The target is a response regulator receiver domain-containing protein from Flavobacteriaceae. The site spans an acidic stretch, a nearby loop and the helix that follows that loop. The binder is a 63-residue minibinder. All structures and binding effects described here come from computation, and none has been tested by experiment.

Target sequence: MKLKDKLILLVDDDEDDRIFFQEALEALGNPVQFKMAEHGMEAIQLLEQYPDLRPDAIFLDLNMPVMDGHECLKILRSNPKYDDLKIIIFSTSYNPEVATILQEDGANHYLRKPSNYLSLIDAIKTALSTINDGVNHKNFLIAIT

Starting binder: GLSKEEIKEILAKLDKEDQILVKEYEELVESGKPISKEERLYFKSSAYENKFLKRFYREQLKQ

Structure prediction before any mutation:
Amino acid sequence: MKLKDKLILLVDDDEDDRIFFQEALEALGNPVQFKMAEHGMEAIQLLEQYPDLRPDAIFLDLNMPVMDGHECLKILRSNPKYDDLKIIIFSTSYNPEVATILQEDGANHYLRKPSNYLSLIDAIKTALSTINDGVNHKNFLIAIT
Amino acid sequence: GLSKEEIKEILAKLDKEDQILVKEYEELVESGKPISKEERLYFKSSAYENKFLKRFYREQLKQ
Repeated sequence: MKLKDKLILLVDDDEDDRIFFQEALEALGNPVQFKMAEHGMEAIQLLEQYPDLRPDAIFLDLNMPVMDGHECLKILRSNPKYDDLKIIIFSTSYNPEVATILQEDGANHYLRKPSNYLSLIDAIKTALSTINDGVNHKNFLIAIT
Repeated sequence: GLSKEEIKEILAKLDKEDQILVKEYEELVESGKPISKEERLYFKSSAYENKFLKRFYREQLKQ
């Protein structure tokens, strides 16, 4: 299966984190098409403004101004148009109780932002493999070795 | 555990280290020499880890 036709949307308010993610994709050879939004409301507006824009996955940060990641997740899942959208929570922190709520509200995966740059590249590579994988037995929490 | 005062001292160190890293990068650019892939990786990795640690310790101050 080819990733070249896949589109990823990163939703993250931190300019440095957006740049690091883009650079990590470049290090992987730009395997996918890529767009960014600075918070949940901008992500929703982008999808509404361009109805033919259909991301195959969203990497969704939790702590953002205007509309946080949990609010964004709930809005996306309230619209049947986005039922098949893969939503990967991508956050520096991990709280098992919060993660359970996010999964119940329709998040497909949780990926903790790793502590170093080479691990960030590996984390993104692993998450991208889940987009192309049709296997239904994937763990909610993506572990990075 | 670390006290709030100790965490603030760590955050101040991390900010200073980041300032030093930025200055080192600026000096390399001003030298006019091409920046190698190894040097780019060093600066990216250092900046990424510094940001991660600052966020980690700022979160502990909220507790």

The binder meets the target with its second helix. Its Tyr48 lies among the target's Phe20, Pro114, Tyr117 and Leu120, while its Lys51 and Arg55 face the target's Asp14, Asp16 and Asp17. Every edit is to the binder, and each variant is compared with the baseline, the best design so far.

What happens with Lys51His/Phe52Trp? Predicted binding is improved. His51 trades lysine's salt bridges for hydrogen bonds to the target's Asp14 and Asp17, and reaches its Phe20. Trp52 covers more of the target's loop and, unlike phenylalanine, hydrogen-bonds to the backbone at Lys113 and Pro114. Either edit could be responsible, and both enter the baseline.

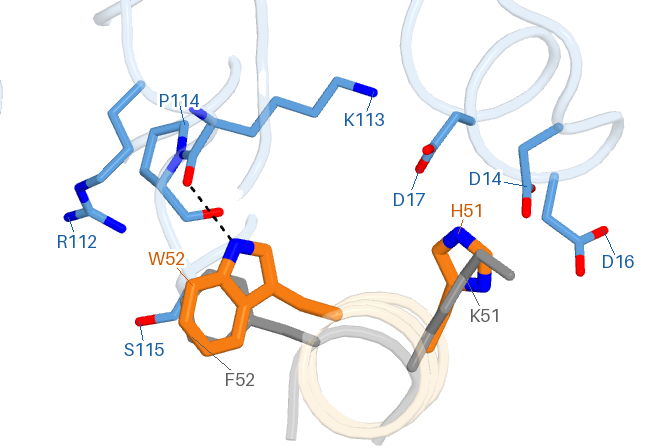
Lys51His/Phe52Trp near the target's Asp14, Asp17 and Pro114, with old side chains gray, new ones orange and target residues blue. Only one of the repeated predictions is pictured each time, with dashes for its possible hydrogen bonds; the text goes by what most predictions agree on, which may be fewer bonds.

How does His51Arg/Arg55Tyr/Glu59Ile fare? The modelled interaction gets much weaker, and the binder cannot be placed reliably. The replaced residues had made polar contacts with the target's Asp14, Asp17, Asp61 and Asn63. Removing Arg55's charge beside those acids may hurt, though there are no dependable new contacts to inspect.

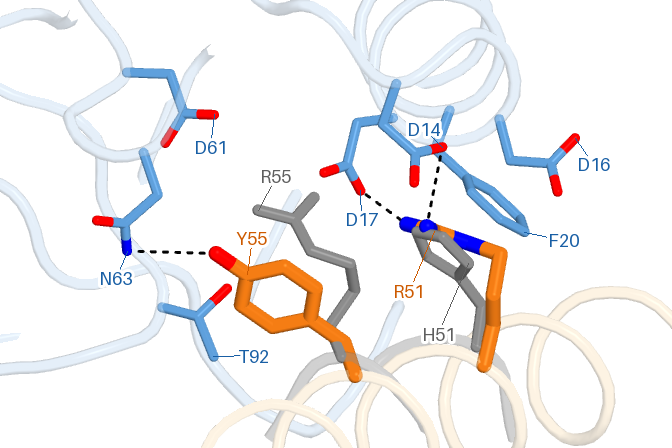
His51Arg and Arg55Tyr with the target's Asp14, Asp17 and Asp61.

What about Leu41Tyr/His51Lys? Predicted binding is sharply reduced. Tyr41 touches the target's Tyr117 but not Leu118, which leucine also reached. Lys51 forms salt bridges with the target's Asp14 and Asp16, giving up histidine's contacts with Asp17 and Phe20. These exchanges do not readily explain so large a drop.

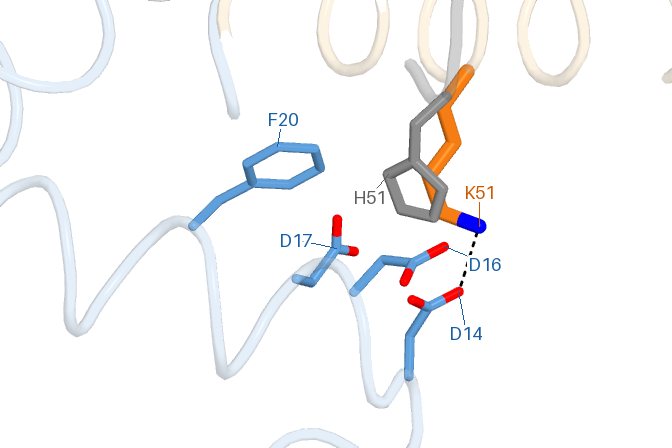
His51Lys with the target's Asp14, Asp16, Asp17 and Phe20.

Does Ala47Tyr/Glu59Gln make a difference? Predicted binding is essentially unchanged. Tyr47 rests against the target's Phe20, which alanine only grazed, and hydrogen-bonds to its Asp16. Meanwhile Gln59 gives up the hydrogen bond to the target's Asn63, and the binder's Lys44 leaves the target's Glu23. Gains and losses may cancel, and the baseline stays.

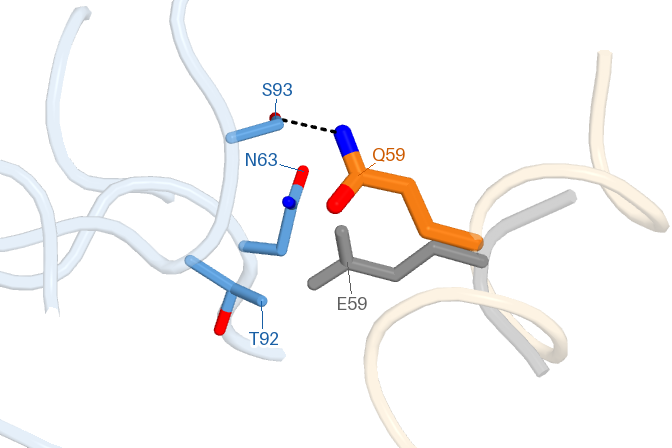
Glu59Gln with the target's Asn63, Thr92 and Ser93.

Where does Leu41Ile/Glu59Phe lead? The modelled interaction gets weaker. Isoleucine, branched closer to the backbone, fails to hold leucine's contacts with the target's Tyr117 and Leu118. Phe59 only brushes the target's Asn63, where glutamate made a hydrogen bond. Both ends of the binding surface lose something.

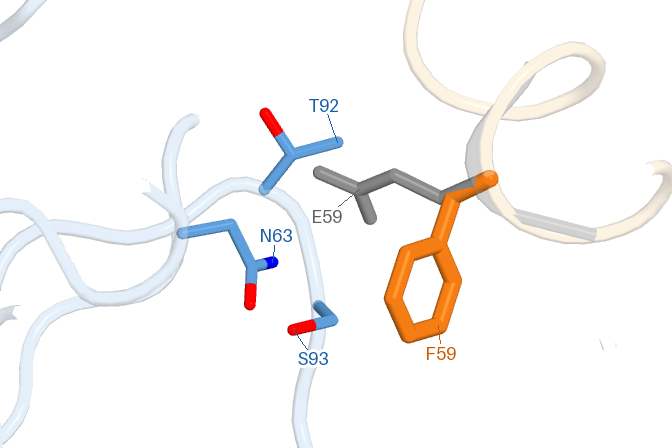
Glu59Phe beside the target's Asn63 and Ser93.

What follows from Tyr48Val/Glu49Ser? Predicted binding is greatly reduced, with no credible arrangement of the complex. Glu49 hardly met the target, whereas Tyr48 spanned its Phe20, Tyr117 and Leu120 and hydrogen-bonded to the backbone of Pro114. Valine has neither the reach nor the hydroxyl, making it the likelier cause.

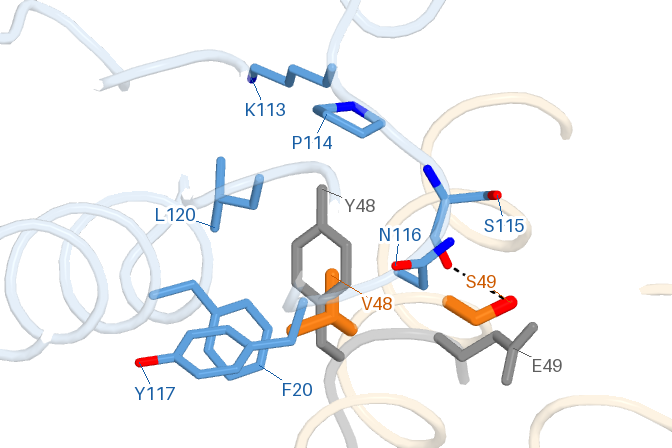
Tyr48Val/Glu49Ser with the target's Phe20, Pro114, Tyr117 and Leu120.

And Lys44Val/Glu49Asp/Trp52Gln? The modelled interaction gets stronger. Val44 adds the target's Phe20 to lysine's contacts with Glu23 and Tyr117, plausibly a better match for those rings. The shorter Asp49 meets the target's Asn116 and hydrogen-bonds to the backbone of Tyr117. Gln52 covers less than tryptophan but keeps the bond to Pro114.

Elsewhere, the binder's Arg40 gains salt bridges with the target's Glu23 and Glu26, and its Ser45 reaches Tyr117, although its His51 loses the bond to Asp14. The credit is shared, and all three edits join the baseline.

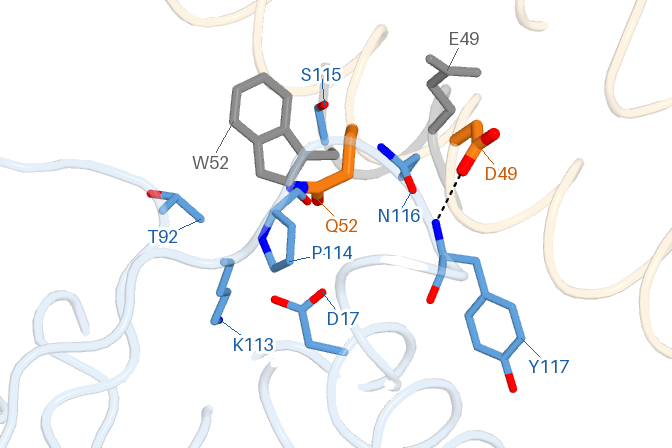
Trp52Gln and Glu49Asp along the target's Pro114, Ser115, Asn116 and Tyr117.

What does Glu17Ala/Leu41Tyr/His51Lys do here? Predicted binding is improved, and this becomes the baseline. Tyr41 keeps leucine's contact with the target's Tyr117, and Lys51 again pairs with the target's Asp14 and Asp16 in place of histidine's bond to Asp17. Binder position 17, on the first helix, makes no lasting contact before or after.

The edits at 41 and 51 are the same pair that fared badly earlier. Their new neighbours may matter, or removing a negative charge may help near an acidic site, but the contacts do not settle it.

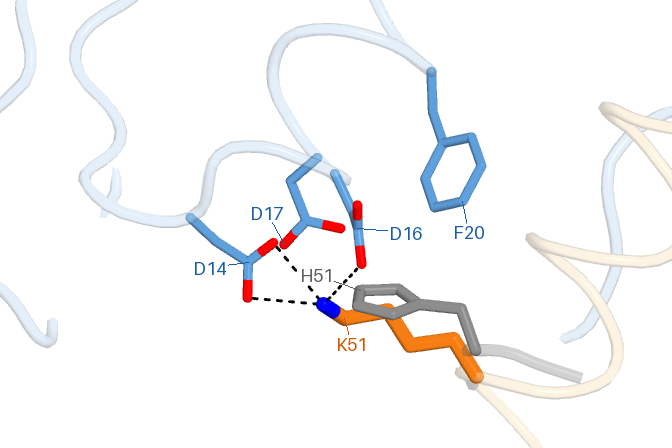
His51Lys among the target's Asp14, Asp16 and Asp17.

What comes of Arg40Lys/Tyr41Arg/Arg55Tyr? Predicted binding is reduced. Lys40 preserves the salt bridges to the target's Glu23 and Glu26, and Arg41 still lies against its Tyr117. Tyr55, however, retains only the target's Thr92, losing the salt bridges to Asp14 and Asp17, and the binder's Lys51 loses its bridge to Asp16. The missing charge at 55 is the leading suspect.

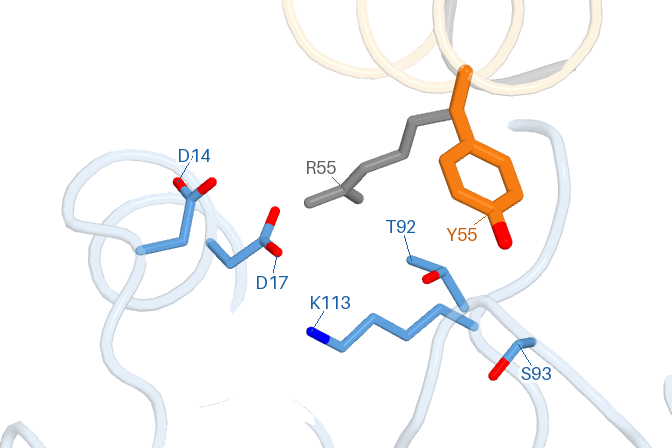
Arg55Tyr with the target's Asp14, Asp17 and Thr92.

How about Ser45Ala/Arg55Ala? The modelled interaction gets weaker. Ala45 touches the target's Tyr117 as serine did, but Ala55 no longer reaches the target. The binder's Lys51 also loses its bridge to Asp16, and its Gln52 the bond to Pro114. Arg55 thus seems worth having despite its closeness to the target's positive Lys113.

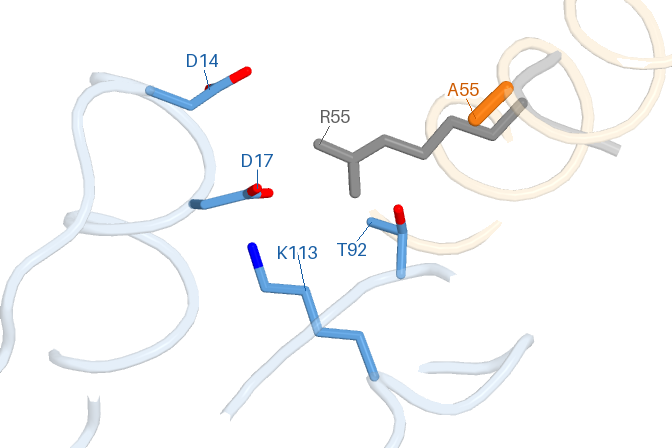
Arg55Ala with the target's Asp14, Asp17, Thr92 and Lys113.

What is the effect of Ser45Gly/Tyr48Lys/Lys51Tyr? Predicted binding is severely reduced, and the binder's position becomes uncertain. A charge replaces the ring that sat by the target's Phe20 and Leu120, while a ring replaces the charge that faced its Asp14 and Asp16. Both look mismatched, and glycine may also loosen the helix.

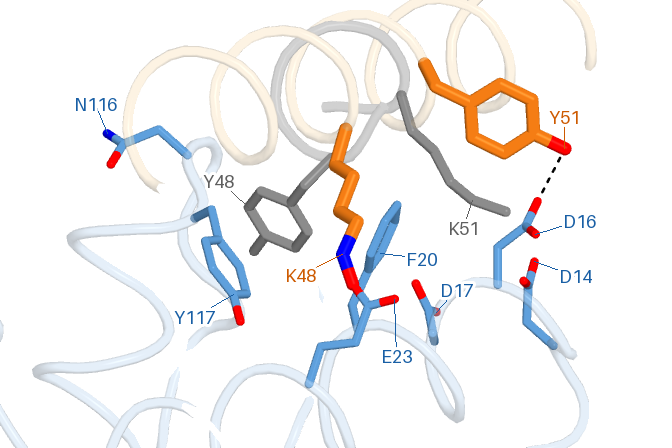
Tyr48Lys and Lys51Tyr with the target's Asp14, Asp16, Phe20 and Tyr117.

What does Arg40Glu/Val44Ile/Ser45Pro bring? The modelled interaction gets far weaker. Glu40 loses arginine's salt bridges and sets a negative charge beside the target's Glu23. Ile44 loses the target's Phe20, and although Pro45 still touches Tyr117, the binder's Tyr41 no longer does. Repulsion and a helix strained by proline could both contribute.

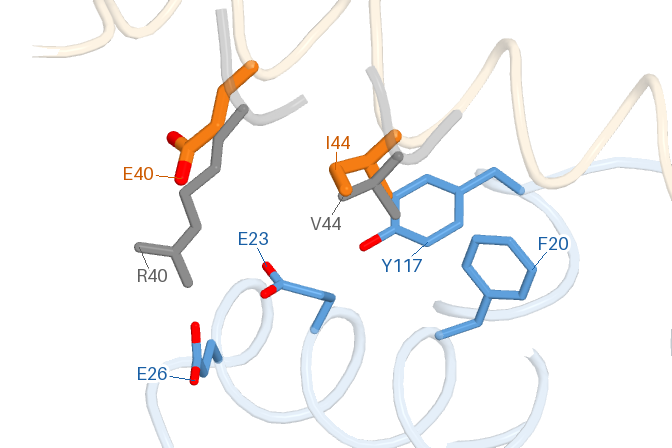
Val44Ile and Arg40Glu with the target's Phe20, Glu23, Glu26 and Tyr117.

How does the complex respond to Arg40Tyr/Tyr48Ser/Asp49Arg? Predicted binding is greatly reduced, leaving no trustworthy binding geometry. Tyr40 cannot form salt bridges with the target's glutamates, Ser48 is too small to fill tyrosine's place, and Arg49 reverses the charge that met the backbone of the target's Tyr117. Any of these might be enough.

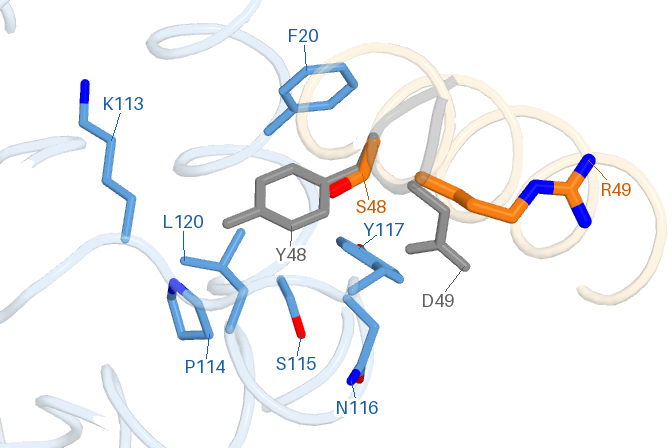
Tyr48Ser and Asp49Arg, laid onto the baseline's pose, near the target's Phe20, Asn116 and Tyr117.

What happens with Val44Asp/Gln52Glu/Arg55Glu? The modelled interaction gets much weaker, with no well-defined placement of the binder. Position 44 had lain by the target's Phe20 and Glu23, 52 had bonded to its Pro114 backbone, and 55 had paired with its Asp14 and Asp17. Acids at these positions probably bring repulsion, and glutamate lacks glutamine's hydrogen-bond donor.

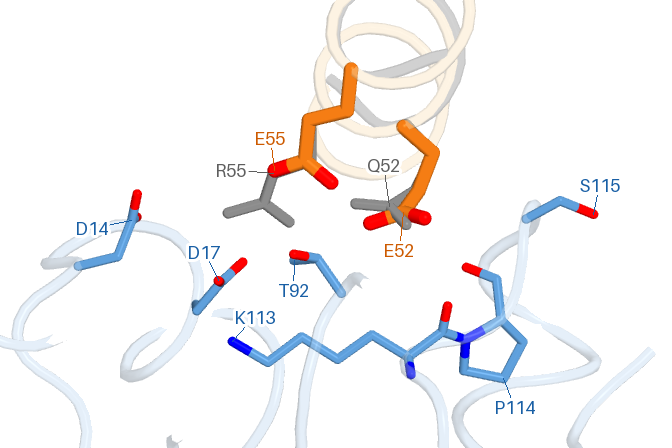
Arg55Glu and Gln52Glu, laid onto the baseline's pose, near the target's Asp14, Asp17 and Pro114.

And Ala47Ser/Tyr48Trp? Predicted binding is reduced. Ser47 stays against the target's Phe20, while Trp48 keeps tyrosine's contacts, including the Pro114 hydrogen bond, and adds Lys113. The binder's Lys51 gains a bridge to the target's Asp17, but its Gln52 loses the bond to Pro114. The larger ring may disturb that neighbour, though the contacts explain the decline only partly.

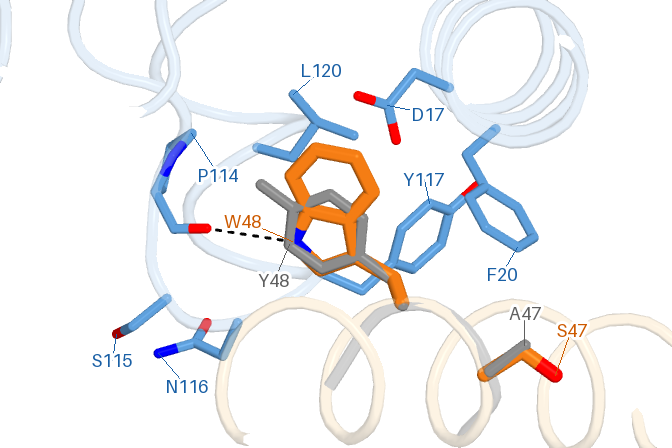
Tyr48Trp and Ala47Ser with the target's Phe20, Pro114, Tyr117 and Leu120.

Where does Tyr41Leu/Ser45Asn/Gln52Phe leave things? Predicted binding is steeply reduced. Leu41 and Asn45 both maintain contact with the target's Tyr117. Phe52 lies over the target's Pro114 and Ser115 but cannot make glutamine's backbone hydrogen bond, and the binder's Val44 slips away from Phe20. Those losses are plausible causes.

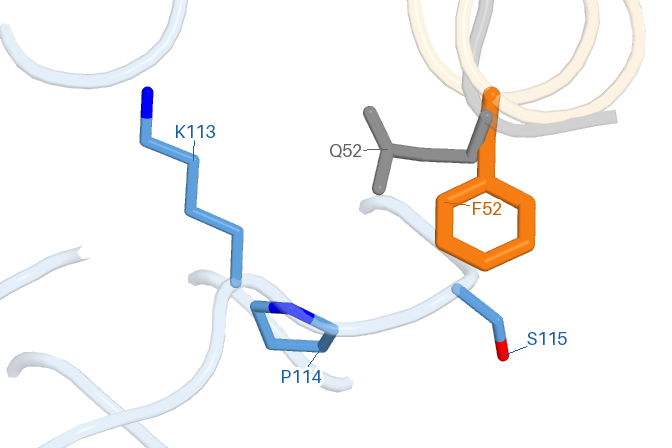
Gln52Phe with the target's Lys113, Pro114 and Ser115.

What about Arg40Leu/Tyr41Met/Ser45His? The modelled interaction gets far weaker. Leu40 forfeits the salt bridges to the target's Glu23 and Glu26, Met41 only skims its Tyr117, and the binder's Val44 again loses Phe20. His45 reaches the target's Leu118 as well as Tyr117, apparently too little to compensate.

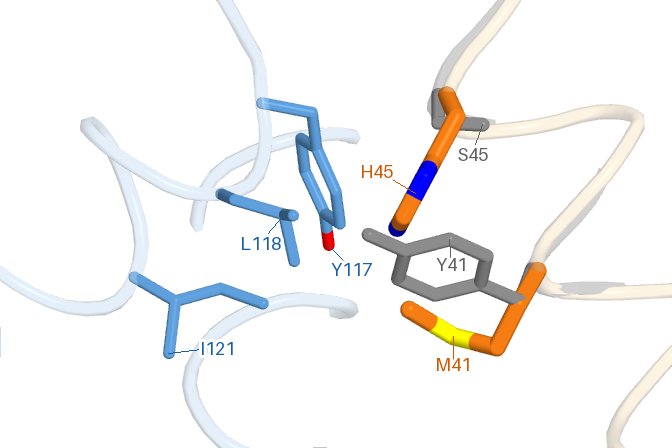
Ser45His and Tyr41Met with the target's Tyr117, Leu118 and Ile121.

What results from Ala17Asp/Val44Lys/Gln52Phe? Predicted binding is strongly reduced. The binder's Asp17, like the alanine before it, makes no stable contact. Lys44 misses the target's Phe20, and Phe52 lacks the bond to its Pro114. The binder's Arg40 also loses its bridge to the target's Glu23, perhaps because lysine crowds it.

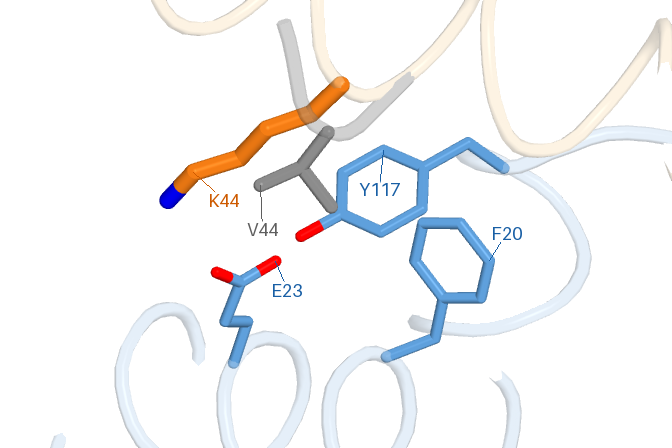
Val44Lys with the target's Phe20, Glu23 and Tyr117.

The best design overall is therefore the baseline reached with Glu17Ala/Leu41Tyr/His51Lys. It differs from the start by Glu17Ala/Leu41Tyr/Lys44Val/Glu49Asp/Phe52Gln, with position 51 back at lysine. Its predicted binding is greatly improved, and its interface is modelled with confidence.

Final binder: GLSKEEIKEILAKLDKADQILVKEYEELVESGKPISKEERYYFVSSAYDNKQLKRFYREQLKQ

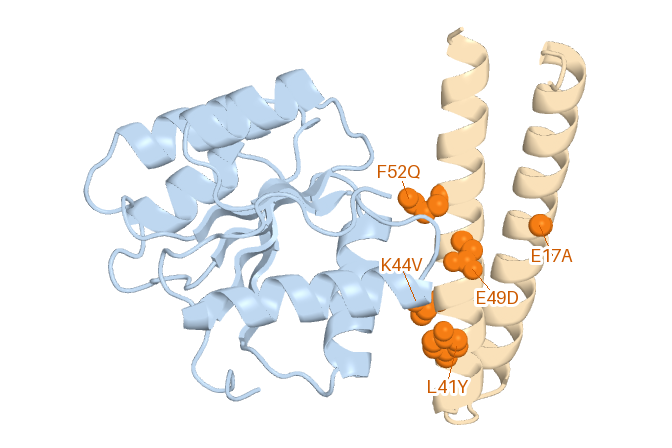
The final complex, with the target pale blue, the binder pale orange and side chains that differ from the start as orange spheres.

For this target, the predictions favor a helix with a hydrophobic centre and positive charges on both sides. Binder Tyr48 fills the space among the target's Phe20, Pro114, Tyr117 and Leu120, supported by a compact Val44, with Tyr41 and a small Ser45 against Tyr117. Asp49 and a hydrogen-bond donor such as Gln52 engage the target's backbone at Tyr117 and Pro114. A basic residue at binder position 40 meets the target's Glu23 and Glu26, while Lys51 and Arg55 meet its Asp14, Asp16 and Asp17.

The predictions disfavor small or charged residues at 48, acids at 40, 44 or 55, loss of the charge at 55, phenylalanine at 52, and glycine or proline at 45. These preferences are inferred from combined edits, and the shifting outcome at 41 and 51 shows that a side chain has to be judged together with the rest of the binder.